# Mutating a minibinder against a DUF3331 protein

The target is a DUF3331 domain-containing protein from Burkholderiaceae.

Target sequence: MFTLNTTETSNLPLRLLTQLVDAEISVLDYDGRHLWLRWVEPGRCHFGEQRWLLLTAKHDGYCILSGAPVRRGQPVFRPGGRPLPPNAGTMILPDQLEATLVDSLSTGP

Starting minibinder sequence: HFDYEKALIALQEVIRDFIRELIEKVRRGGGVTKSEKKRLRALIDAKAKLEAEYYAEMREKGEPPAKKVKDLYEEIFNLLLELKREVDAQ

A model of the two together, with the target as the first chain:
């Protein structure tokens, strides 16, 4: 019987379930300034490591993790960098990421 | 007249302190209980509701969010990642 890769889950990455895009996303790290994600979107783009920035939403939209609405002016994580990547239009609400982190915690007795 | 800034900061400080307690517990060889996880999730959900109202208010006023709100947000996020690392290292 195989256990899931429990020894590998002692560190990041944190895999995220997405609602609005056909992408697999993993949280690799947060270095006190930037969020680092792996992004695999079959048939479109693949980033082994992509820097995401905490920015102000420029437009209304939706969080790709939860489908929760985003309003212009809210803080969001977005892909950073130049030239603009194919997924530059996506947003993650920080509170939805926090909820995912908490839900992922293993519990004891 | 409800003061969303004060309420959000107060809740952020509660969450920060709670996560710090959990980290210390896990570092001593303990674990996060199901009850503690449920409480932490409820606090995060309550914070999300206050954040939505606070940022809507700031957008309406044309004012930037308070520095303390931003600093506490970043601290809480870093502490959640640290808690996850500590739990996973068990």
């Amino acid at each position: 019987m195989f256990t899931l890769n429990t020894t590998e889950t002692s560190n990041l990455p944190l895999r995220l379930l997405t609602q609005l895009v056909d992408a697999e996303i993993s949280v690799l790290d947060y270095d006190g300034r930037h969020l680092w994600l792996r992004w695999v979107e079959p048939g479109r783009c693949h980033f082994g490591e992509q820097r995401w920035l905490l920015l102000t939403a420029k437009h209304d939209g939706y969080c790709i993790l939860s489908g929760a609405p985003v309003r212009r002016g809210q803080p969001v994580f977005r892909p950073g960098g130049r030239p603009l990547p194919p997924n530059a239009g996506t947003m993650i609400l920080p509170d939805q990421l926090e909820a995912t982190l908490v839900d992922s915690l293993s519990t004891g007795p | 007249h409800f003061d969303y800034e004060k309420a959000l900061i107060a809740l952020q400080e509660v969450i920060r302190d709670f996560i710090r307690e959990l980290i210390e517990k896990v570092r001593r060889g303990g674990g996060v209980t199901k009850s503690e996880k449920k409480r932490l999730r409820a606090l995060i959900d309550a914070k999300a509701k206050l954040e939505a109202e606070y940022y809507a208010e700031m957008r309406e006023k044309g004012e930037p969010p308070a520095k303390k709100v931003k600093d506490l947000y970043e601290e809480i996020f870093n502490l959640l990642l640290e808690l996850k690392r500590e739990v996973d290292a068990q």

Nothing here is measured; all structures and binding effects are computational predictions.

## The target's C-terminal tail and the helix before it

Carrying V32I and V87L, the binder is predicted to bind about as well as the starting sequence, which remains the working design. In a binder loop, I32 keeps the backbone hydrogen bond to target G108 and adds packing against target L105 and T107. On binder helix 3, L87 still meets target L105 but lets go of S106. Binder K34 also loses target T107, and binder K84 loses a hydrogen bond to target S104. The gains and losses may cancel, or may all matter little.

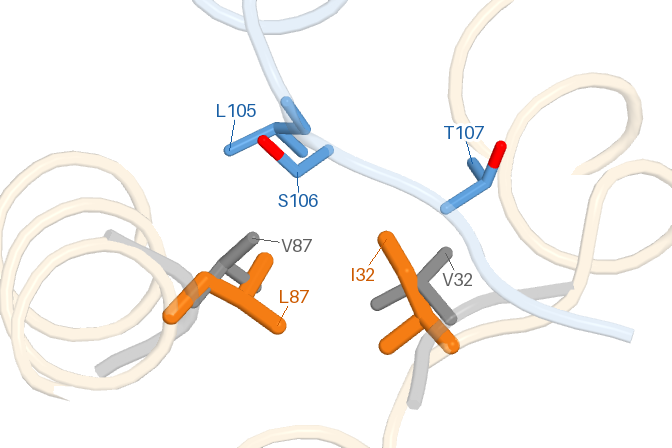
V32I and V87L with target L105, S106 and T107, showing old side chains in gray, new ones in orange and target residues in blue. Only one of the repeated predictions is pictured each time, with dashes for its possible hydrogen bonds; a bond that most other predictions lack is treated as absent in the text.

Probably, K37V with D88T leaves the binder holding the target just as tightly in the model. K37, on binder helix 2, lies against target V102, D103 and T107 and hydrogen-bonds to the backbone of D103 and L105. Valine offers only nonpolar contact, with target V102 and L105. On helix 3, binder D88 rests against target S10, whereas T88 just grazes N11. Binder V32, K34 and V87 lose contacts with the tail, while salt bridges appear from binder K47 to target D95 and from binder E74 to target R33, perhaps compensating. Neither mutation is kept.

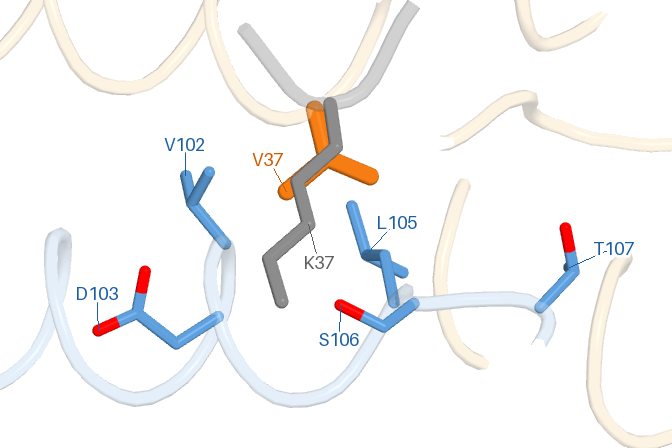
K37V with target V102, D103, L105, S106 and T107.

So, the A48K variant versus the working design: the variant is predicted to bind more weakly, and is dropped. Alanine and lysine both sit against target D95 from helix 2, so the contacts do not explain the loss. Despite the opposite charges, no salt bridge forms. A long, flexible side chain may be hard to accommodate where a methyl group already reaches the target.

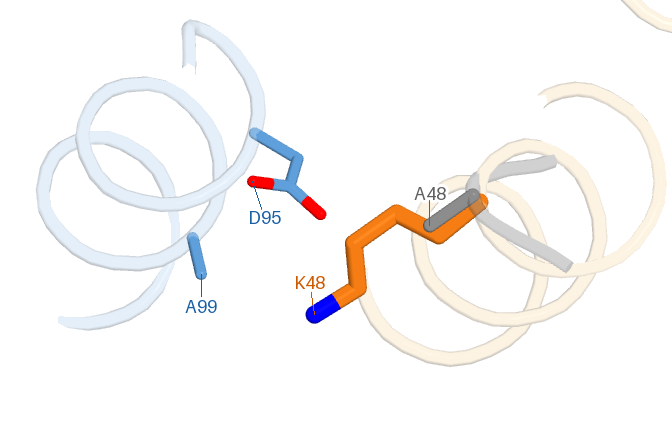
A48K with target D95 and A99.

Predicted affinity for the V87T variant stays about the same. Binder V87 leans on target L105 and S106, and threonine, similar in shape but more polar, only brushes them. Binder K84 again loses a hydrogen bond to target S104. Close packing at this end of helix 3 appears to contribute little. The working design keeps valine.

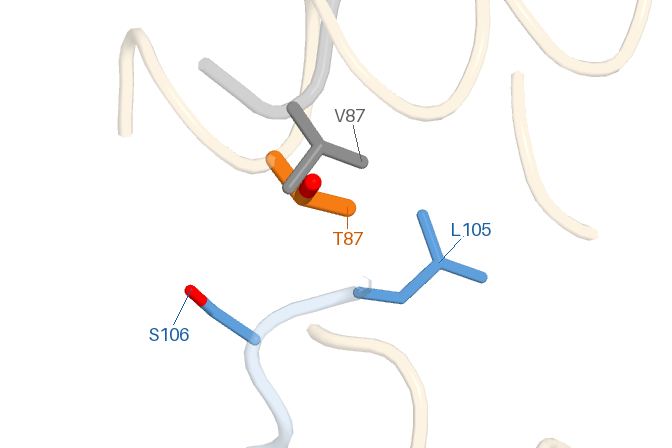
V87T with target L105 and S106.

Note: T33I is expected to weaken the complex with the target. In the binder loop, T33 makes only glancing contact with target T107, G108 and P109. I33 finds no consistent partner, and the binder docks differently. Such faint contacts hardly account for the loss. One possibility is that a polar residue suits the loop leading into helix 2 better than a hydrophobic one. T33 stays.

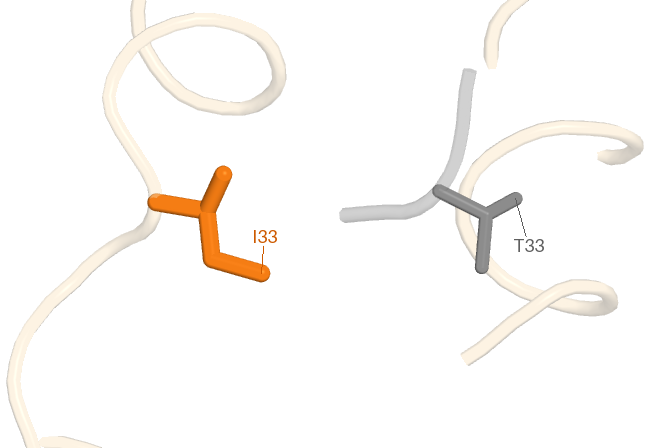
T33I, with the old binder laid onto the new pose and no target residue near enough to draw.

Bottom line on K47Y: much poorer predicted binding. On helix 2, binder K47 forms a salt bridge with target E98. With tyrosine there, the binder cannot be placed reliably on the target, so there are no new contacts to interpret. A bulky aromatic ring is plausibly a poor substitute for a flexible polar side chain beside this carboxylate. The mutation is discarded.

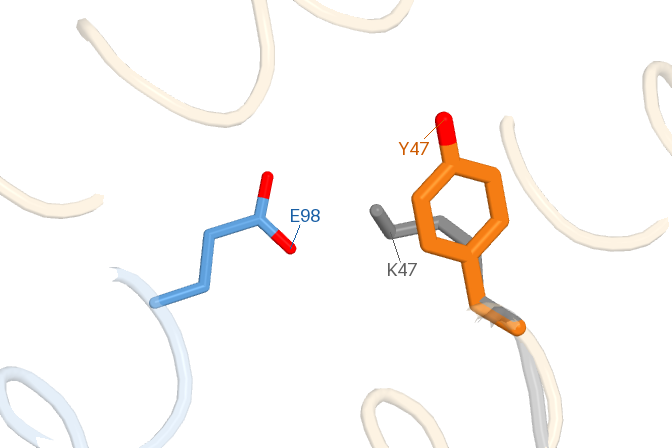
K47Y with target E98, the variant laid onto the earlier design's pose.

## Around target L105 and the binder loop

Carrying L83M, the binder is modelled to bind much like the working design. Leucine and methionine both reach target L105 from helix 3, so one hydrophobic side chain seems able to stand in for the other. Farther along the interface, binder Y73 loses touch with target L54 at no evident cost. The working design is unchanged.

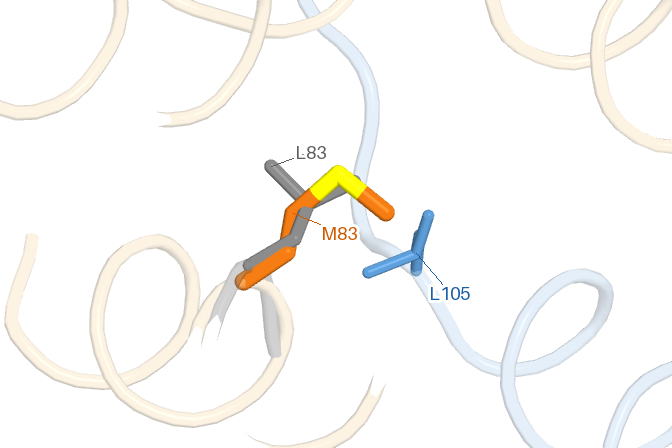
L83M with target L105.

V32Q probably leaves computed binding about as tight as before. Binder Q32 adds contact with target T107 and preserves the hydrogen bond to target G108. That bond joins two backbones, which may be why valine, isoleucine and glutamine all support it. The mutation is not carried forward.

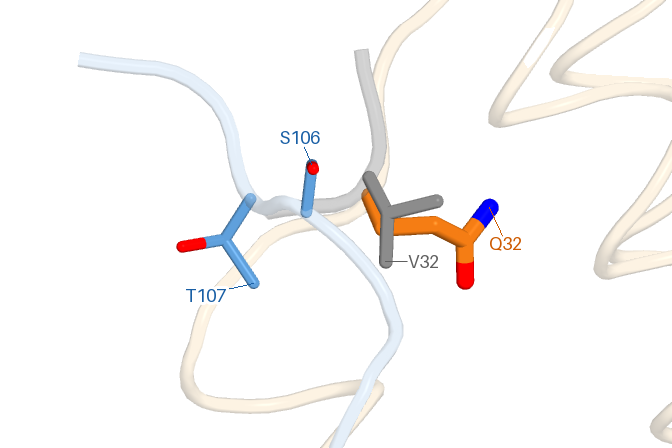
V32Q with target S106 and T107.

So, the L83V variant versus the working design: they are predicted to bind about the same. The shorter side chain still contacts target L105, although binder V87 no longer does. Together with the methionine result, this suggests that position 83 is not selective about the size of its hydrophobic side chain. L83 remains.

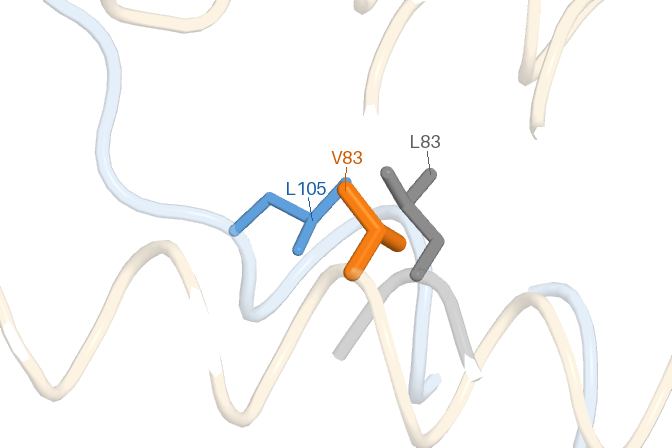
L83V with target L105.

Predicted affinity for the T33H variant is essentially unchanged. Binder H33 skims target T107 and G108 as threonine does, though it misses P109. Histidine is tolerated where isoleucine is not, which fits the idea that polarity matters more than size at this loop position. The working design retains threonine.

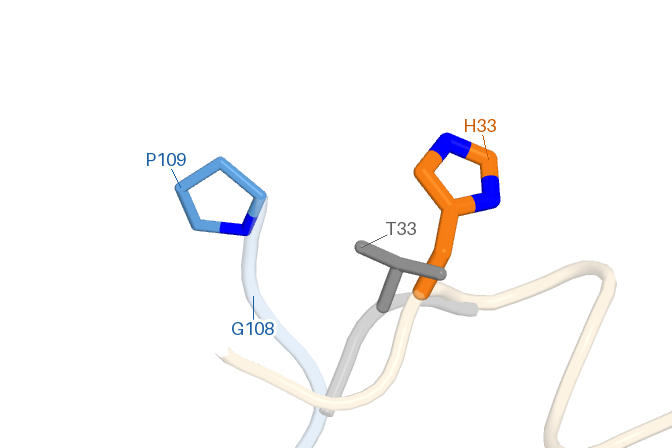
T33H with target G108 and P109.

## Binder helix 2 and the target's polar patches

Note: Y55Q with R85D is expected to weaken the complex. On helix 2, binder Y55 rests against target P75, and on helix 3, binder R85 forms a salt bridge with target D29. Neither replacement holds a lasting contact, and the binder shifts to another pose. Removing the ring and putting an acid near target D29 could each hurt, but this variant cannot separate the two. Both mutations are dropped.

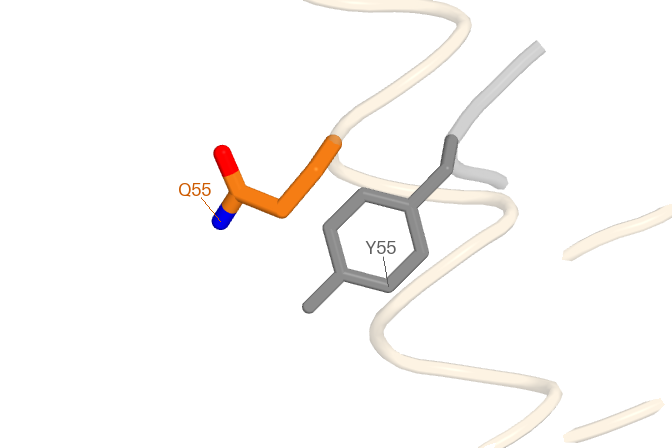
Y55Q, with the old binder laid onto the new pose and no target residue within drawing range.

Bottom line on Y55K with R59F: poorer predicted binding. Binder Y55 gives up its contact with target P75, and binder R59, a turn farther along helix 2, gives up its light touch on target R72 and G73. Neither K55 nor F59 settles against the target, and the pose again changes. The missing tyrosine is common to this variant and the previous one, making it a suspect, though neither isolates it. The pair is not kept.

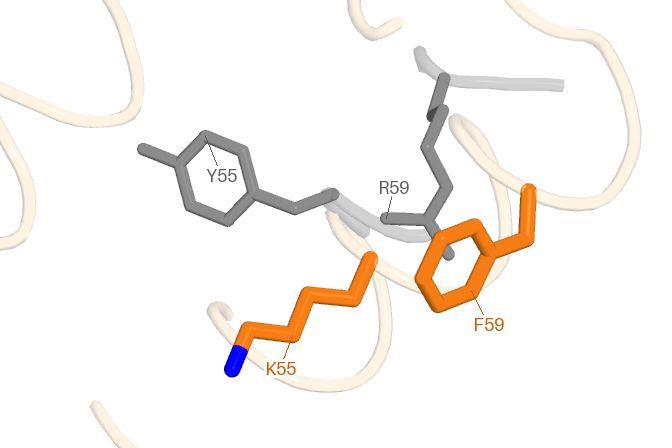
Y55K and R59F, with the old binder laid onto the new pose and no target residue close enough to show.

Carrying K34E and K47Q, the binder is predicted to bind better than the working design. Both positions are on helix 2. Binder E34 keeps the packing that lysine has with target T107 and adds a hydrogen bond to it. Binder Q47 trades the salt bridge with target E98 for hydrogen bonds to both D95 and E98, and also lies against D95. Its amide can donate to neighboring carboxylates, which may suit this acidic patch.

Nearby, binder I44 gains contact with target A99 and V102, and binder E51 gains a hydrogen bond to target Q74. Binder Y73 and V87 lose target L54 and L105, respectively. Neither mutation can be credited alone, but a positive charge at position 47 is evidently dispensable in this pairing. The variant becomes the working design.

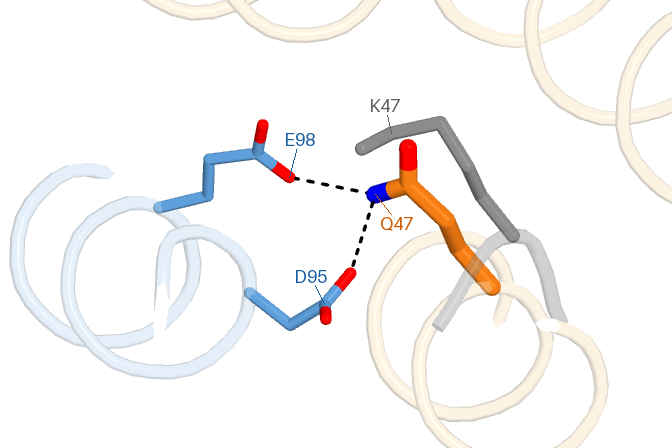
K47Q with target D95 and E98.

## Target L105 and the stretch from R71 to P75

Probably, L83M leaves the new working design's predicted grip on the target just as tight. This time binder M83 only grazes target L105, where leucine makes fuller contact, and binder L80 loses target V102. Position 83 thus appears tolerant in both backgrounds. Leucine stays.

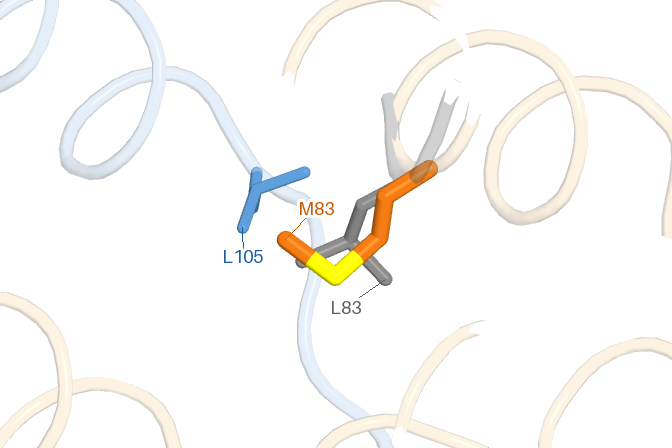
L83M beside target L105.

So, the Y55Q variant versus the working design: the variant is computed to bind more weakly. In this background, binder Y55 lies along target R71, G73 and Q74 and hydrogen-bonds to the backbone of R72. Glutamine retains only the contact with target Q74. Losses extend along helix 2: binder E51 and Q47 lose their hydrogen bonds to target Q74 and D95, respectively, and binder I44 loses target V102. With the mutation now isolated, the tyrosine appears to matter in its own right, perhaps because its broad ring helps seat the whole helix. Y55 is retained.

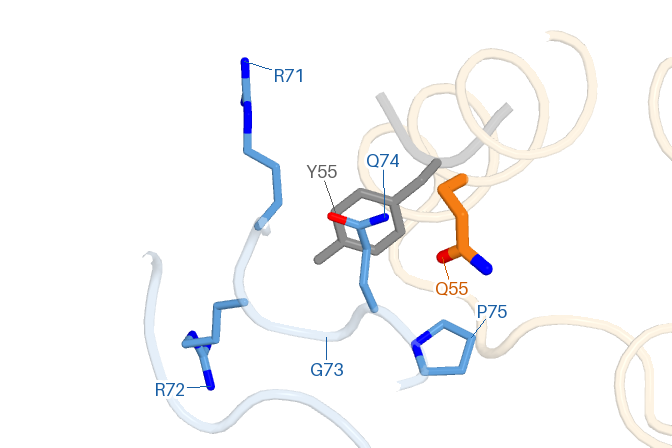
Y55Q with target R71, R72, G73, Q74 and P75.

## Binder helix 3 and the surface around target Y30

Predicted affinity for the F77M variant goes up. On helix 3, binder F77 sits in a hydrophobic patch formed by target Y30, L35, L97, L101 and the target's own F77. Methionine keeps all of these except L35 and gains no new partner, so the contacts alone do not explain the improvement. Its flexible side chain may fit the patch with less strain than a rigid ring. F77M joins K34E and K47Q in the working design.

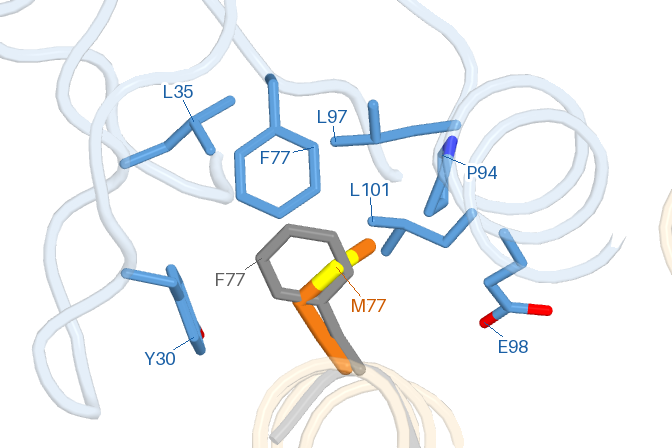
Binder mutation F77M with target Y30, L35, F77, P94, L97, E98 and L101.

Note: N78M is expected to strengthen the complex with the target. Binder N78, the next residue on helix 3, contacts target Y30 and G32, while M78 contacts only Y30. A nonpolar, sulfur-containing side chain is plausibly a better partner for that aromatic ring than a small amide. Binder R85 also regains the salt bridge to target D29 seen in the starting design, which may contribute, and binder K84 loses a hydrogen bond to the backbone of target S10. The mutation is kept.

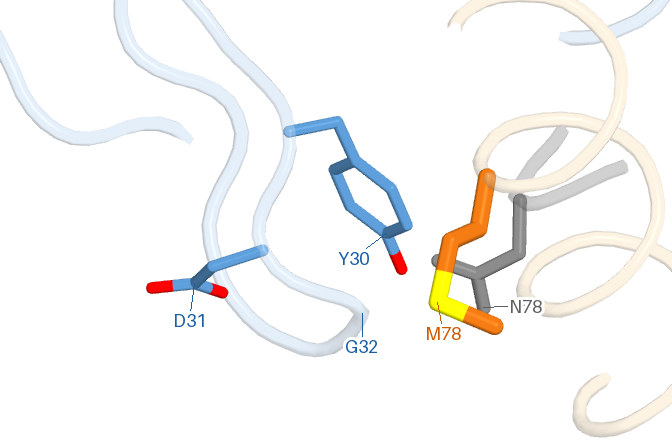
N78M with target Y30, D31 and G32.

## The whole interface

The best design overall carries K34E, K47Q, F77M and N78M. It is predicted to bind far better than the starting design, and its interface is modelled with confidence.

Final sequence: HFDYEKALIALQEVIRDFIRELIEKVRRGGGVTESEKKRLRALIDAQAKLEAEYYAEMREKGEPPAKKVKDLYEEIMMLLLELKREVDAQ

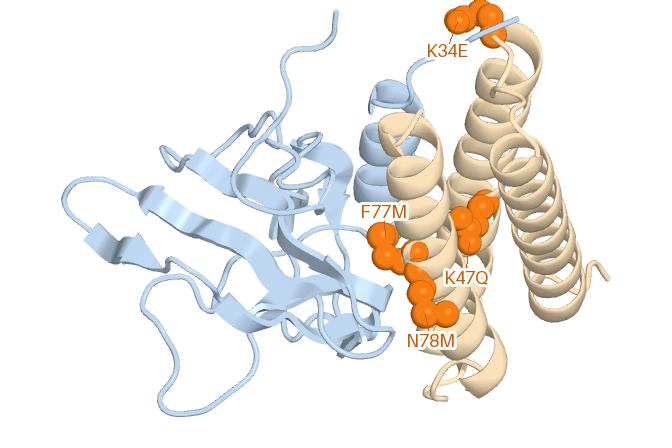
The final complex, with the target in pale blue, the binder in pale orange and side chains that differ from the start as orange spheres.

The predictions favor a binder that covers the target's hydrophobic surface with helix 3. Flexible nonpolar side chains suit binder positions 77 and 78, with M77 against target Y30, F77, L97 and L101, and M78 against Y30. Binder L80 and L81, with L40 and I44 from helix 2, extend the packing over target L101 and V102, though these positions are not varied. Salt bridges from binder R41 to target D103 and from binder R85 to target D29 flank this core, but neither is tested alone.

On helix 2, the predictions favor a flexible hydrogen-bond donor at position 47, facing target D95 and E98, together with glutamate at 34, facing target T107. They also favor small alanine over lysine at 48, and tyrosine at 55 against target G73 to P75. Binder positions 32, 37, 83, 87 and 88 accept the substitutions tried without a predicted gain. The changes to avoid, by these predictions, are isoleucine at 33, lysine at 48, loss of the tyrosine at 55 and, above all, tyrosine at 47.